# Designing a minibinder against a UPF0178 protein

The target is the UPF0178 protein SAMN03080614_100113 from Proteinivoraceae, or possibly one domain of it. The site is a largely helical surface with adjoining loops.

Target sequence: MRILVDGDGCPKVVKSCCREIAKKYKLPLTFYTTLAHYSDLTDSQEDHVFLDCKDQSVDIKLVNDTQQGDIVITQDYGLASMVLAKGGNPLGVRGEIFTHDNIDNFLLIRHQNTKLRQAKLLKGGPAKYSNQDINKFRRNLLYLIANLTSNS

Starting binder, 70 residues: QEPLTEEELRRAVLREILEIIRAEAAAGQEPAQEFFDAFYAGGFGNENYENIEQLEEDLDAFYERIIREA

The two are predicted to dock like this:
């Protein structure tokens, strides 16, 4: 089993968590980055080892590479839906475990929050990424790893 | 490279999940407290027995509930 990361919009703390878990448990890890978001700053630090050098869209490349049992880190619900169709296990950056049965619920909640902000019934934008978020992400990633290991 | 059997990997991962849930419950987070309400009633409240199969079953039930309710 392996971990594939949609690098677009992925918080640094989530990327670090994936590297720590992959190193600790000796799991393959691949980061995917779009050419439109490529920058020389991605190479400004010595520890950046995964670059997408292909002329493909990240979405297309990641979905094509997805195999049954893969864990895919993404906050893009469209990408998550395609990962589910491939038998992959999409996980959100705040620990959302996406399934065929629940992905529409995440879309609904996001839509409702947008409408409430437009009507001034919610204040501010999305909540800041917190220590609770990274703890939830970490344990839910570990749960997917354990569940997939037991099914081998 | 040091070999980890699938069983050793699974045990290490499950124990780390439990440690995180313990810390979340101690901080008052509701899903983690719910896990211990169901799990403690089942008798897990003693130390870590090596009963990893029971922990896995309890985590599976917990996650099935969380995912269904999400």
């Amino acid at each position: 089993m392996r971990i594939l990361v949609d690098g677009d919009g992925c918080p640094k703390v989530v990327k670090s968590c994936c590297r720590e878990i992959a190193k600790k448990y000796k799991l393959p890890l691949t980061f995917y980055t779009t050419l439109a978001h490529y920058s020389d700053l991605t190479d400004s630090q010595e520890d950046h080892v995964f670059l997408d050098c292909k002329d493909q869209s990240v979405d297309i490349k990641l979905v094509n590479d997805t195999q049954q049992g893969d864990i895919v880190i993404t906050q893009d619900y469209g990408l998550a839906s395609m990962v589910l169709a491939k038998g992959g296990n999409p996980l959100g950056v705040r620990g959302e475990i996406f399934t065929h049965d629940n992905i529409d619920n995440f879309l609904l909640i996001r839509h409702q929050n947008t409408k409430l902000r437009q009507a001034k019934l919610l204040k501010g934008g999305p909540a800041k990424y917190s220590n609770q978020d990274i703890n939830k992400f970490r344990r839910n990633l570990l749960y997917l790893i354990a569940n997939l290991t037991s099914n081998s | 490279q040091e070999p980890l059997t699938e069983e050793e990997l699974r045990r290490a991962v499950l124990r780390e999940i439990l440690e995180i849930i313990r810390a979340e419950a101690a901080a008052g987070q509701e899903p983690a407290q719910e896990f211990f309400d169901a799990f403690y009633a089942g008798g897990f409240g003693n130390e870590n027995y090596e009963n990893i199969e029971q922990l896995e079953e309890d985590l599976d039930a917990f996650y099935e509930r969380i995912i269904r309710e999400a």

Binder helix 1 lies against target K24, Y25 and the helical stretch from Q132 to S150, while binder helix 4 meets that stretch and target loop residue I97. Every structure and binding effect here is computed, with none measured.

## Trial 1: I21A and E24D

What happens when two side chains on helix 1 are shortened? Computed binding goes down sharply. Binder E24 originally forms a salt bridge with target R139, which binder I21 only grazes, and the variant has no reliable placement. Aspartate keeps the charge but may lack the reach, though I21A could also be responsible.

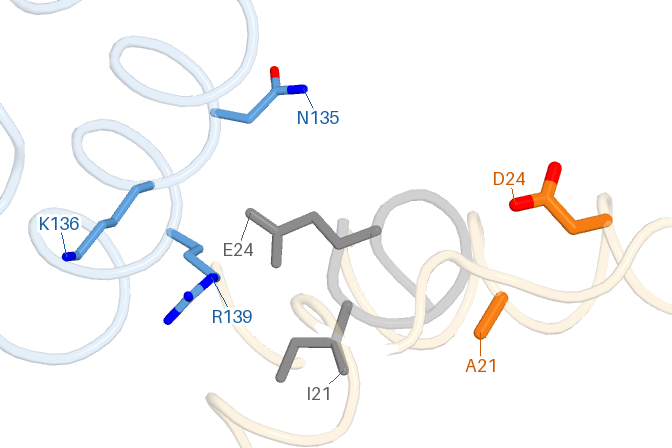
E24D and I21A laid onto the earlier pose, with old side chains gray, new ones orange, and target N135, K136 and R139 blue. These views use one predicted model apiece and draw its polar contacts as dashes; the discussion ignores those that don't recur across predictions.

## Trial 2: E6D, E24K and Q29N

How does a charge reversal fare beside two shortenings? Predicted binding is far weaker, with no dependable pose. Lysine at binder position 24 plausibly repels target R139. The other substitutions may also cost binder E6 and Q29 their respective contacts with target T149 and Q132.

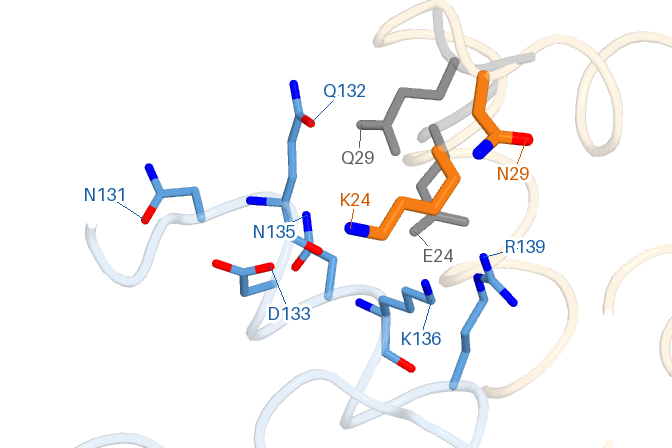
E24K and Q29N laid onto the earlier pose, near target Q132, K136 and R139.

## Trial 3: E16D, E24S and L59E

What if two glutamates shrink and another appears on helix 4? The variant comes out far behind in the prediction and cannot be placed with confidence. Binder E16 normally pairs with target K24 and R138 and hydrogen-bonds to Y25, so changing it along with binder E24 may disrupt both charged anchors.

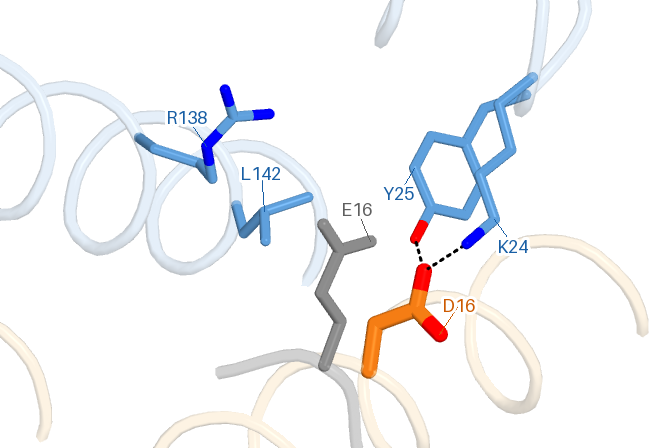
E16D with target K24, Y25, R138 and L142.

## Trial 4: E6P, Q29H and Y63S

What follows when a tyrosine becomes serine, with two changes at the rim? The result is a predicted loss. Binder Y63 rests against target I97, N140 and Y143 and hydrogen-bonds to R139 and N140, whereas serine keeps only Y143. The missing ring may matter, but contacts also loosen at binder positions 6 and 29.

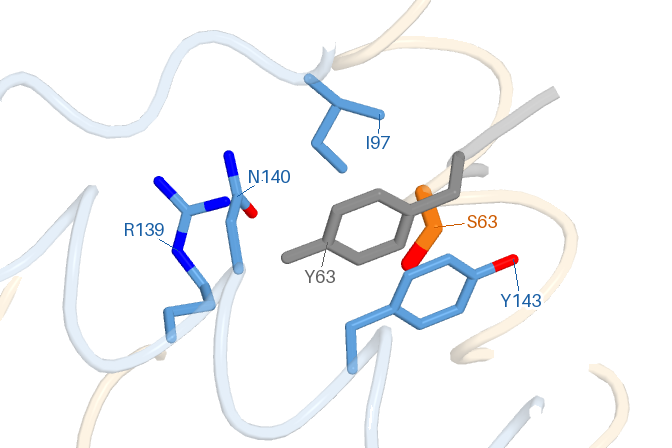
Y63S with target I97, R139, N140 and Y143.

## Trial 5: A12Q, Y63M and A70Q

And if that tyrosine becomes methionine while two alanines become glutamine? Computed binding goes up, and all three substitutions enter the running best. Binder Q12 now lies against target Y25, while binder Q70 hydrogen-bonds to the backbone of target I97 and meets F106. Binder M63 keeps only target Y143, where binder L59 joins it, and binder Q29 loses its packing on target Q132. Glutamine's reach and amide group may outweigh the tyrosine's lost bonds, although no substitution is isolated.

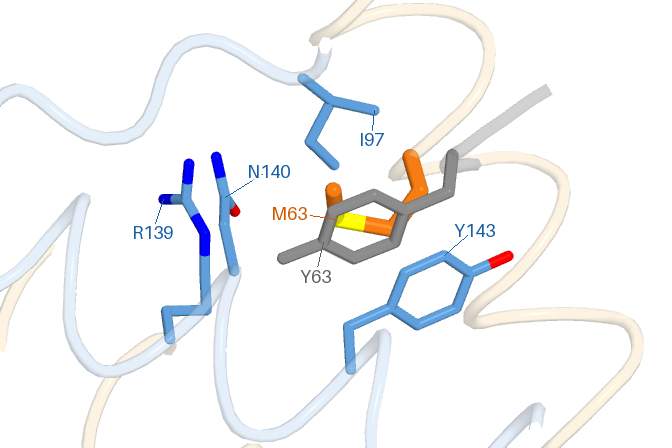
Y63M with target I97, R139, N140 and Y143.

## Trial 6: I21T and I66M

What does replacing two isoleucines do? Predicted binding is much weaker than for the running best. Binder I21 now sits against target R139, which threonine hardly reaches, and binder position 66 loses a faint contact with target N140. Less nonpolar support around the arginine may contribute.

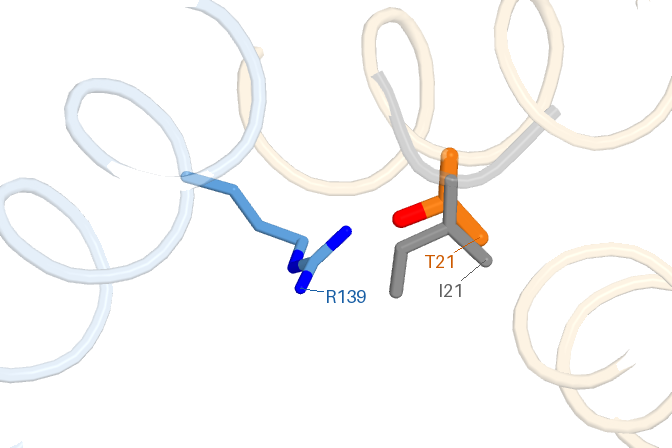
I21T beside target R139.

## Trial 7: V13A, E30P and G42A

How do a trimmed valine and two helix 2 substitutions compare? They are far inferior by the score. Binder A13 retains valine's target partners Y25, L142 and A146, and the backbone of binder E2 gains a hydrogen bond to target K26. Binder P30 only brushes target Q132, and binder A42 stays clear. The contacts leave the loss unexplained, though alanine may fill the nonpolar patch less well.

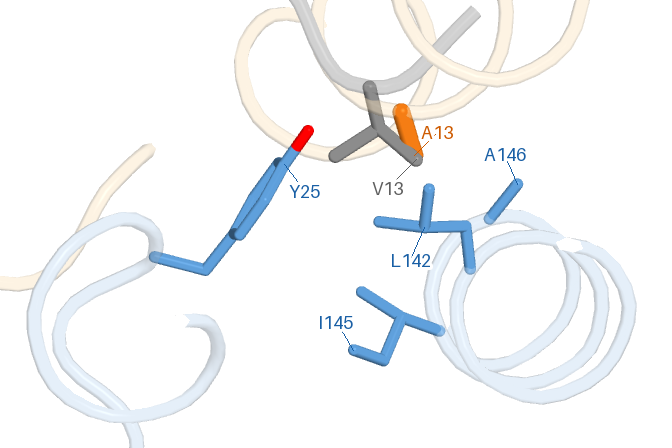
V13A with target Y25, L142, I145 and A146.

## Trial 8: L9M and L59I

What comes of exchanging two leucines for other nonpolar residues? It brings a predicted gain, and both substitutions join the running best. Binder M9 still meets target Y25 and binder I59 still meets target Y143, while binder I21 eases off target R139. A better fit against the two rings is possible, but the contacts do not establish why the design improves.

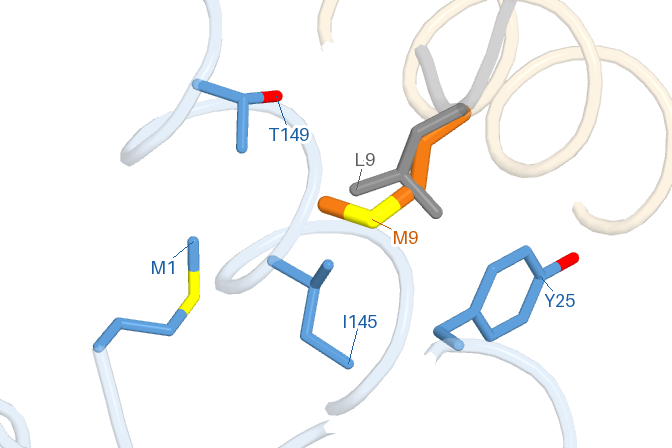
L9M with target M1, Y25, I145 and T149.

## Trial 9: I21L, M63K and I66P

What if helix 4 takes lysine and proline, and helix 1 a leucine? Computed binding goes down steeply, leaving no trustworthy pose. Lysine puts a charge where binder M63 meets target Y143, near the positive R139, and proline may distort the helix.

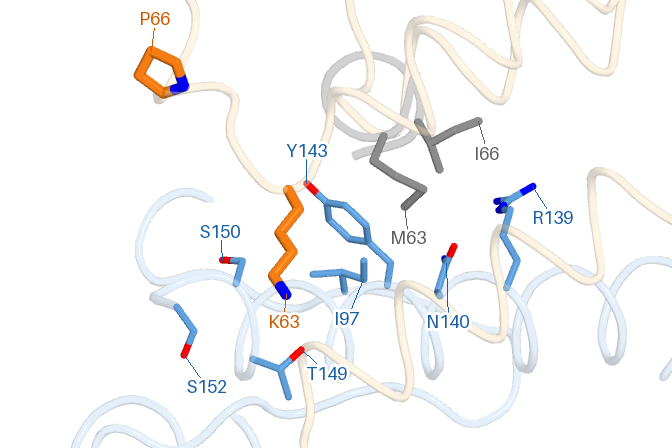
M63K and I66P laid onto the earlier pose, near target I97, R139, N140 and Y143.

## Trial 10: R10Y, I17F and E24K

How does helix 1 respond to two aromatic rings and a lysine? There is a large predicted loss, and the placement is uncertain. The salt bridge to target R139 again loses its acid. Phenylalanine may also crowd target L142 and Y143, where binder I17 fits, while tyrosine replaces the arginine touching target S150.

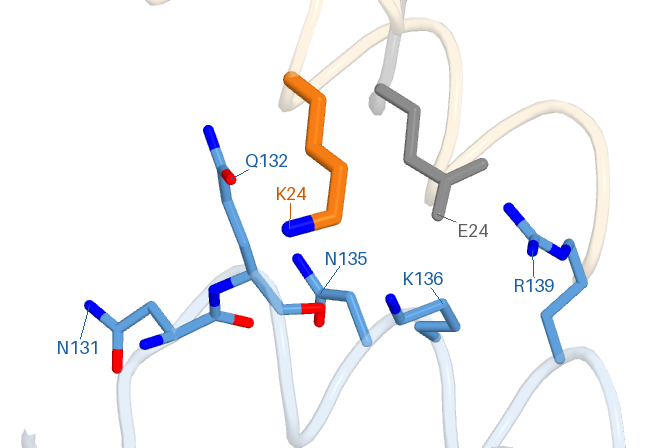
E24K laid onto the earlier pose, near target N135, K136 and R139.

## Trial 11: Q12H and I67T

Where do a histidine and a threonine leave the design? It comes out behind in the prediction. Binder I67 nestles against target I97, which the smaller, polar threonine merely skims. Binder position 12 makes only light contact before and after. The lost nonpolar pairing may outweigh new packing of binder D60 and M63 on target Y143 and N140, respectively.

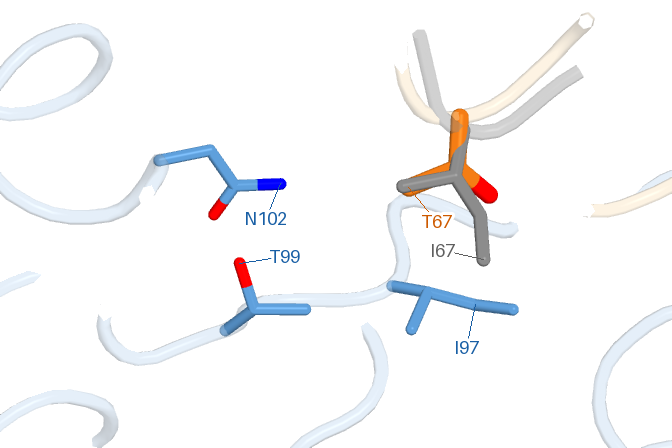
I67T with target I97, T99 and N102.

## Trial 12: R10T, V13I and I20Y

What happens when two central side chains grow and an arginine shrinks? Predicted binding is far weaker. Binder I13 adds target I145, and binder Y20 adds target L142 and a backbone hydrogen bond to N135, while binder T10 gives up target S150. Crowding or the missing arginine could be responsible, so extra contacts need not mean a better fit.

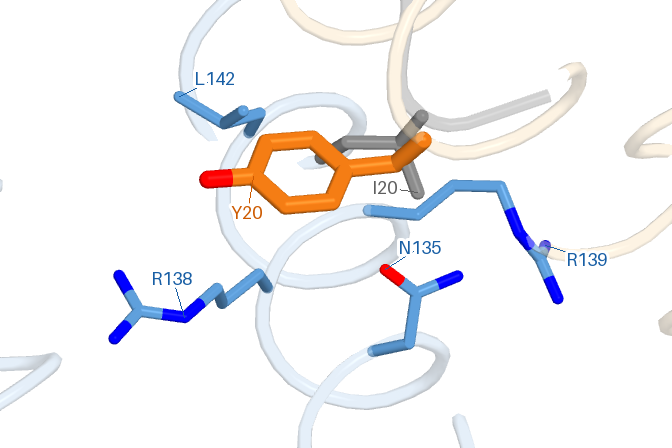
I20Y with target N135, R138, R139 and L142.

## Trial 13: Q1S and E7K

What do two substitutions near the N-terminus do? Computed binding is about level, and neither is kept. Neither position contacts the target steadily before or after, which probably explains why even a charge reversal is tolerated.

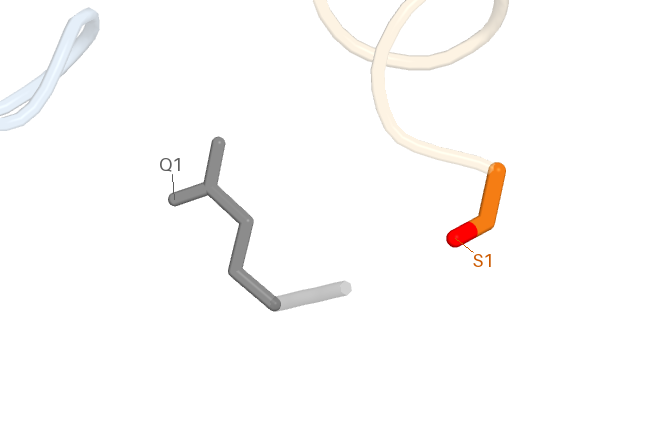
Q1S with the old binder laid onto the new pose and no target residue close enough to draw.

## Trial 14: I20D, E24Y and M63T

What if the acid moves one turn along helix 1 while methionine becomes threonine? The variant is far inferior by the score and has no convincing pose. Binder I20 lies against target N135, R138 and R139, probably using the arginines' nonpolar stems, which aspartate would suit poorly. The salt-bridging glutamate and the methionine on target Y143 disappear too.

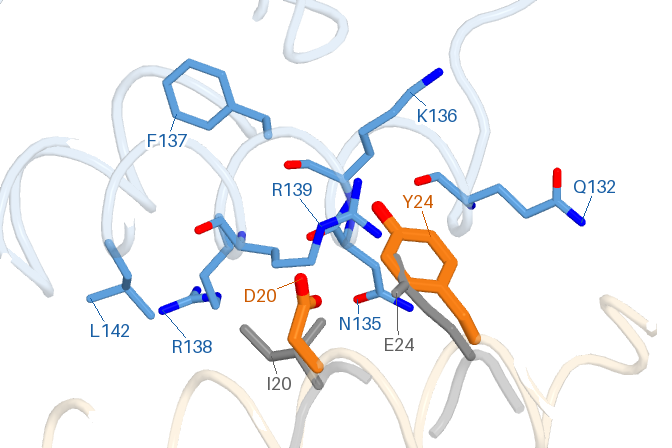
E24Y and I20D laid onto the earlier pose, near target N135, R138, R139 and L142.

## Trial 15: P31N and I66V

How about replacing a proline and shortening an isoleucine? Predicted binding is essentially unchanged, so the running best stands. Binder position 31 stays off the target, and binder V66 grazes target R139 and N140 just as isoleucine does.

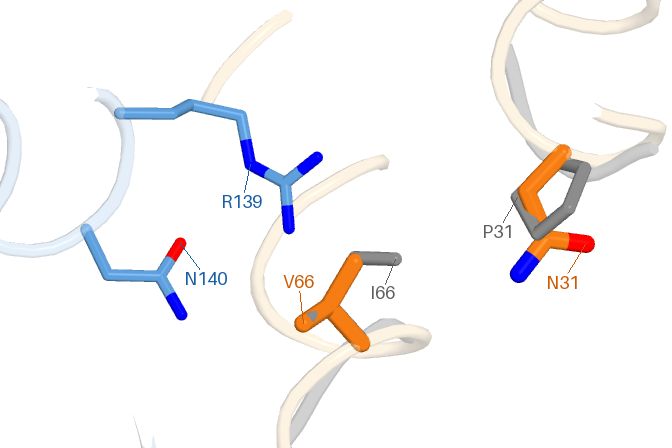
I66V and P31N, with target R139 and N140.

## Trial 16: Q1W and M63L

What do a terminal tryptophan and a leucine on helix 4 bring? They bring a large predicted loss. Binder W1 makes no lasting contact, while binder L63 keeps target Y143 and adds R139. The contacts do not account for the drop, although branched leucine may adapt less readily than flexible methionine.

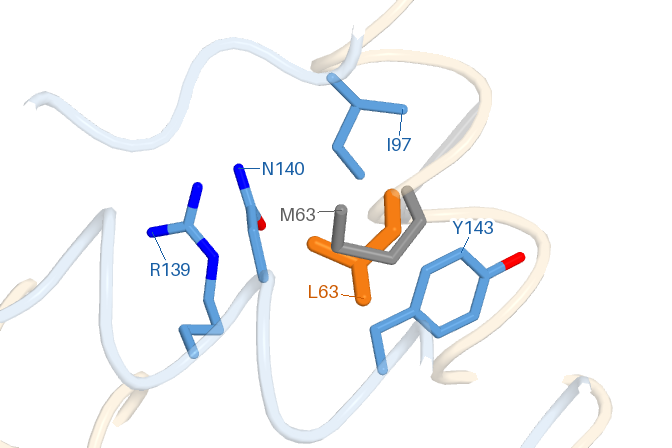
M63L with target I97, R139, N140 and Y143.

## Trial 17: M9D and I21R

What if two nonpolar residues on helix 1 become charged? Computed binding goes down greatly, and no reliable pose emerges. Aspartate seems a poor replacement for methionine against target Y25, and the new arginine may repel target R139.

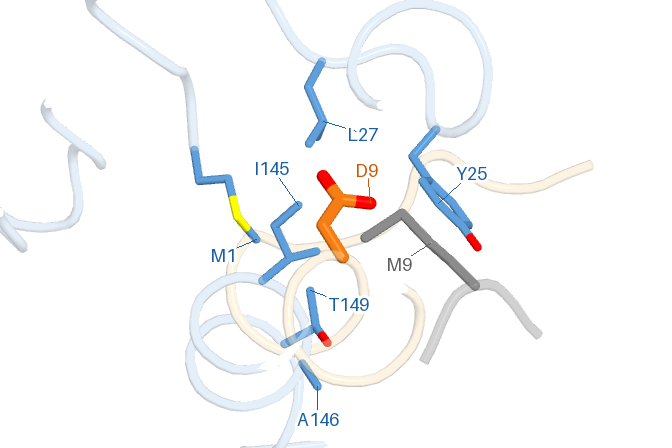
M9D laid onto the earlier pose, near target Y25, I145 and T149.

## The final design and what the target wants

The overall best comes from trial 8 and carries L9M, A12Q, L59I, Y63M and A70Q. Its predicted binding is far stronger than that of the start, and its interface is modelled with confidence.

Final sequence: QEPLTEEEMRRQVLREILEIIRAEAAAGQEPAQEFFDAFYAGGFGNENYENIEQLEEDIDAFMERIIREQ

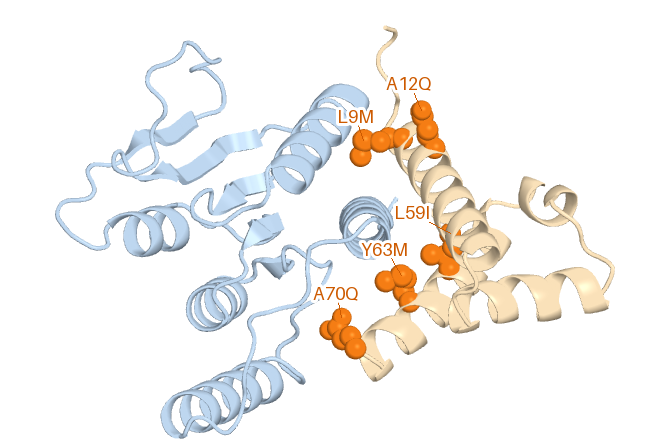
The final complex, with the target pale blue, the binder pale orange and side chains that differ from the start as orange spheres.

On binder helix 1, the predictions favor medium-sized nonpolar side chains: M9, V13, I17 and I20, covering target Y25, L142, Y143, A146 and the arginines R138 and R139. They also favor two glutamates, binder E16 for target K24 and Y25, and binder E24 for target R139. Every variant lacking E24 loses its reliable pose, though each carries other substitutions.

Toward the binder's C-terminus, they favor nonpolar I59 and M63 and hydrogen-bonding D60 around target Y143. Binder I67 supplies nonpolar contact with target I97, and binder Q70 offers an amide to that residue's backbone.

The predictions disfavor combinations that put charges at the nonpolar positions, resize binder V13 or I20, replace binder I21 or E24, or place leucine at 63 or proline at 66. Because substitutions always arrive together, each preference for a single position remains an inference.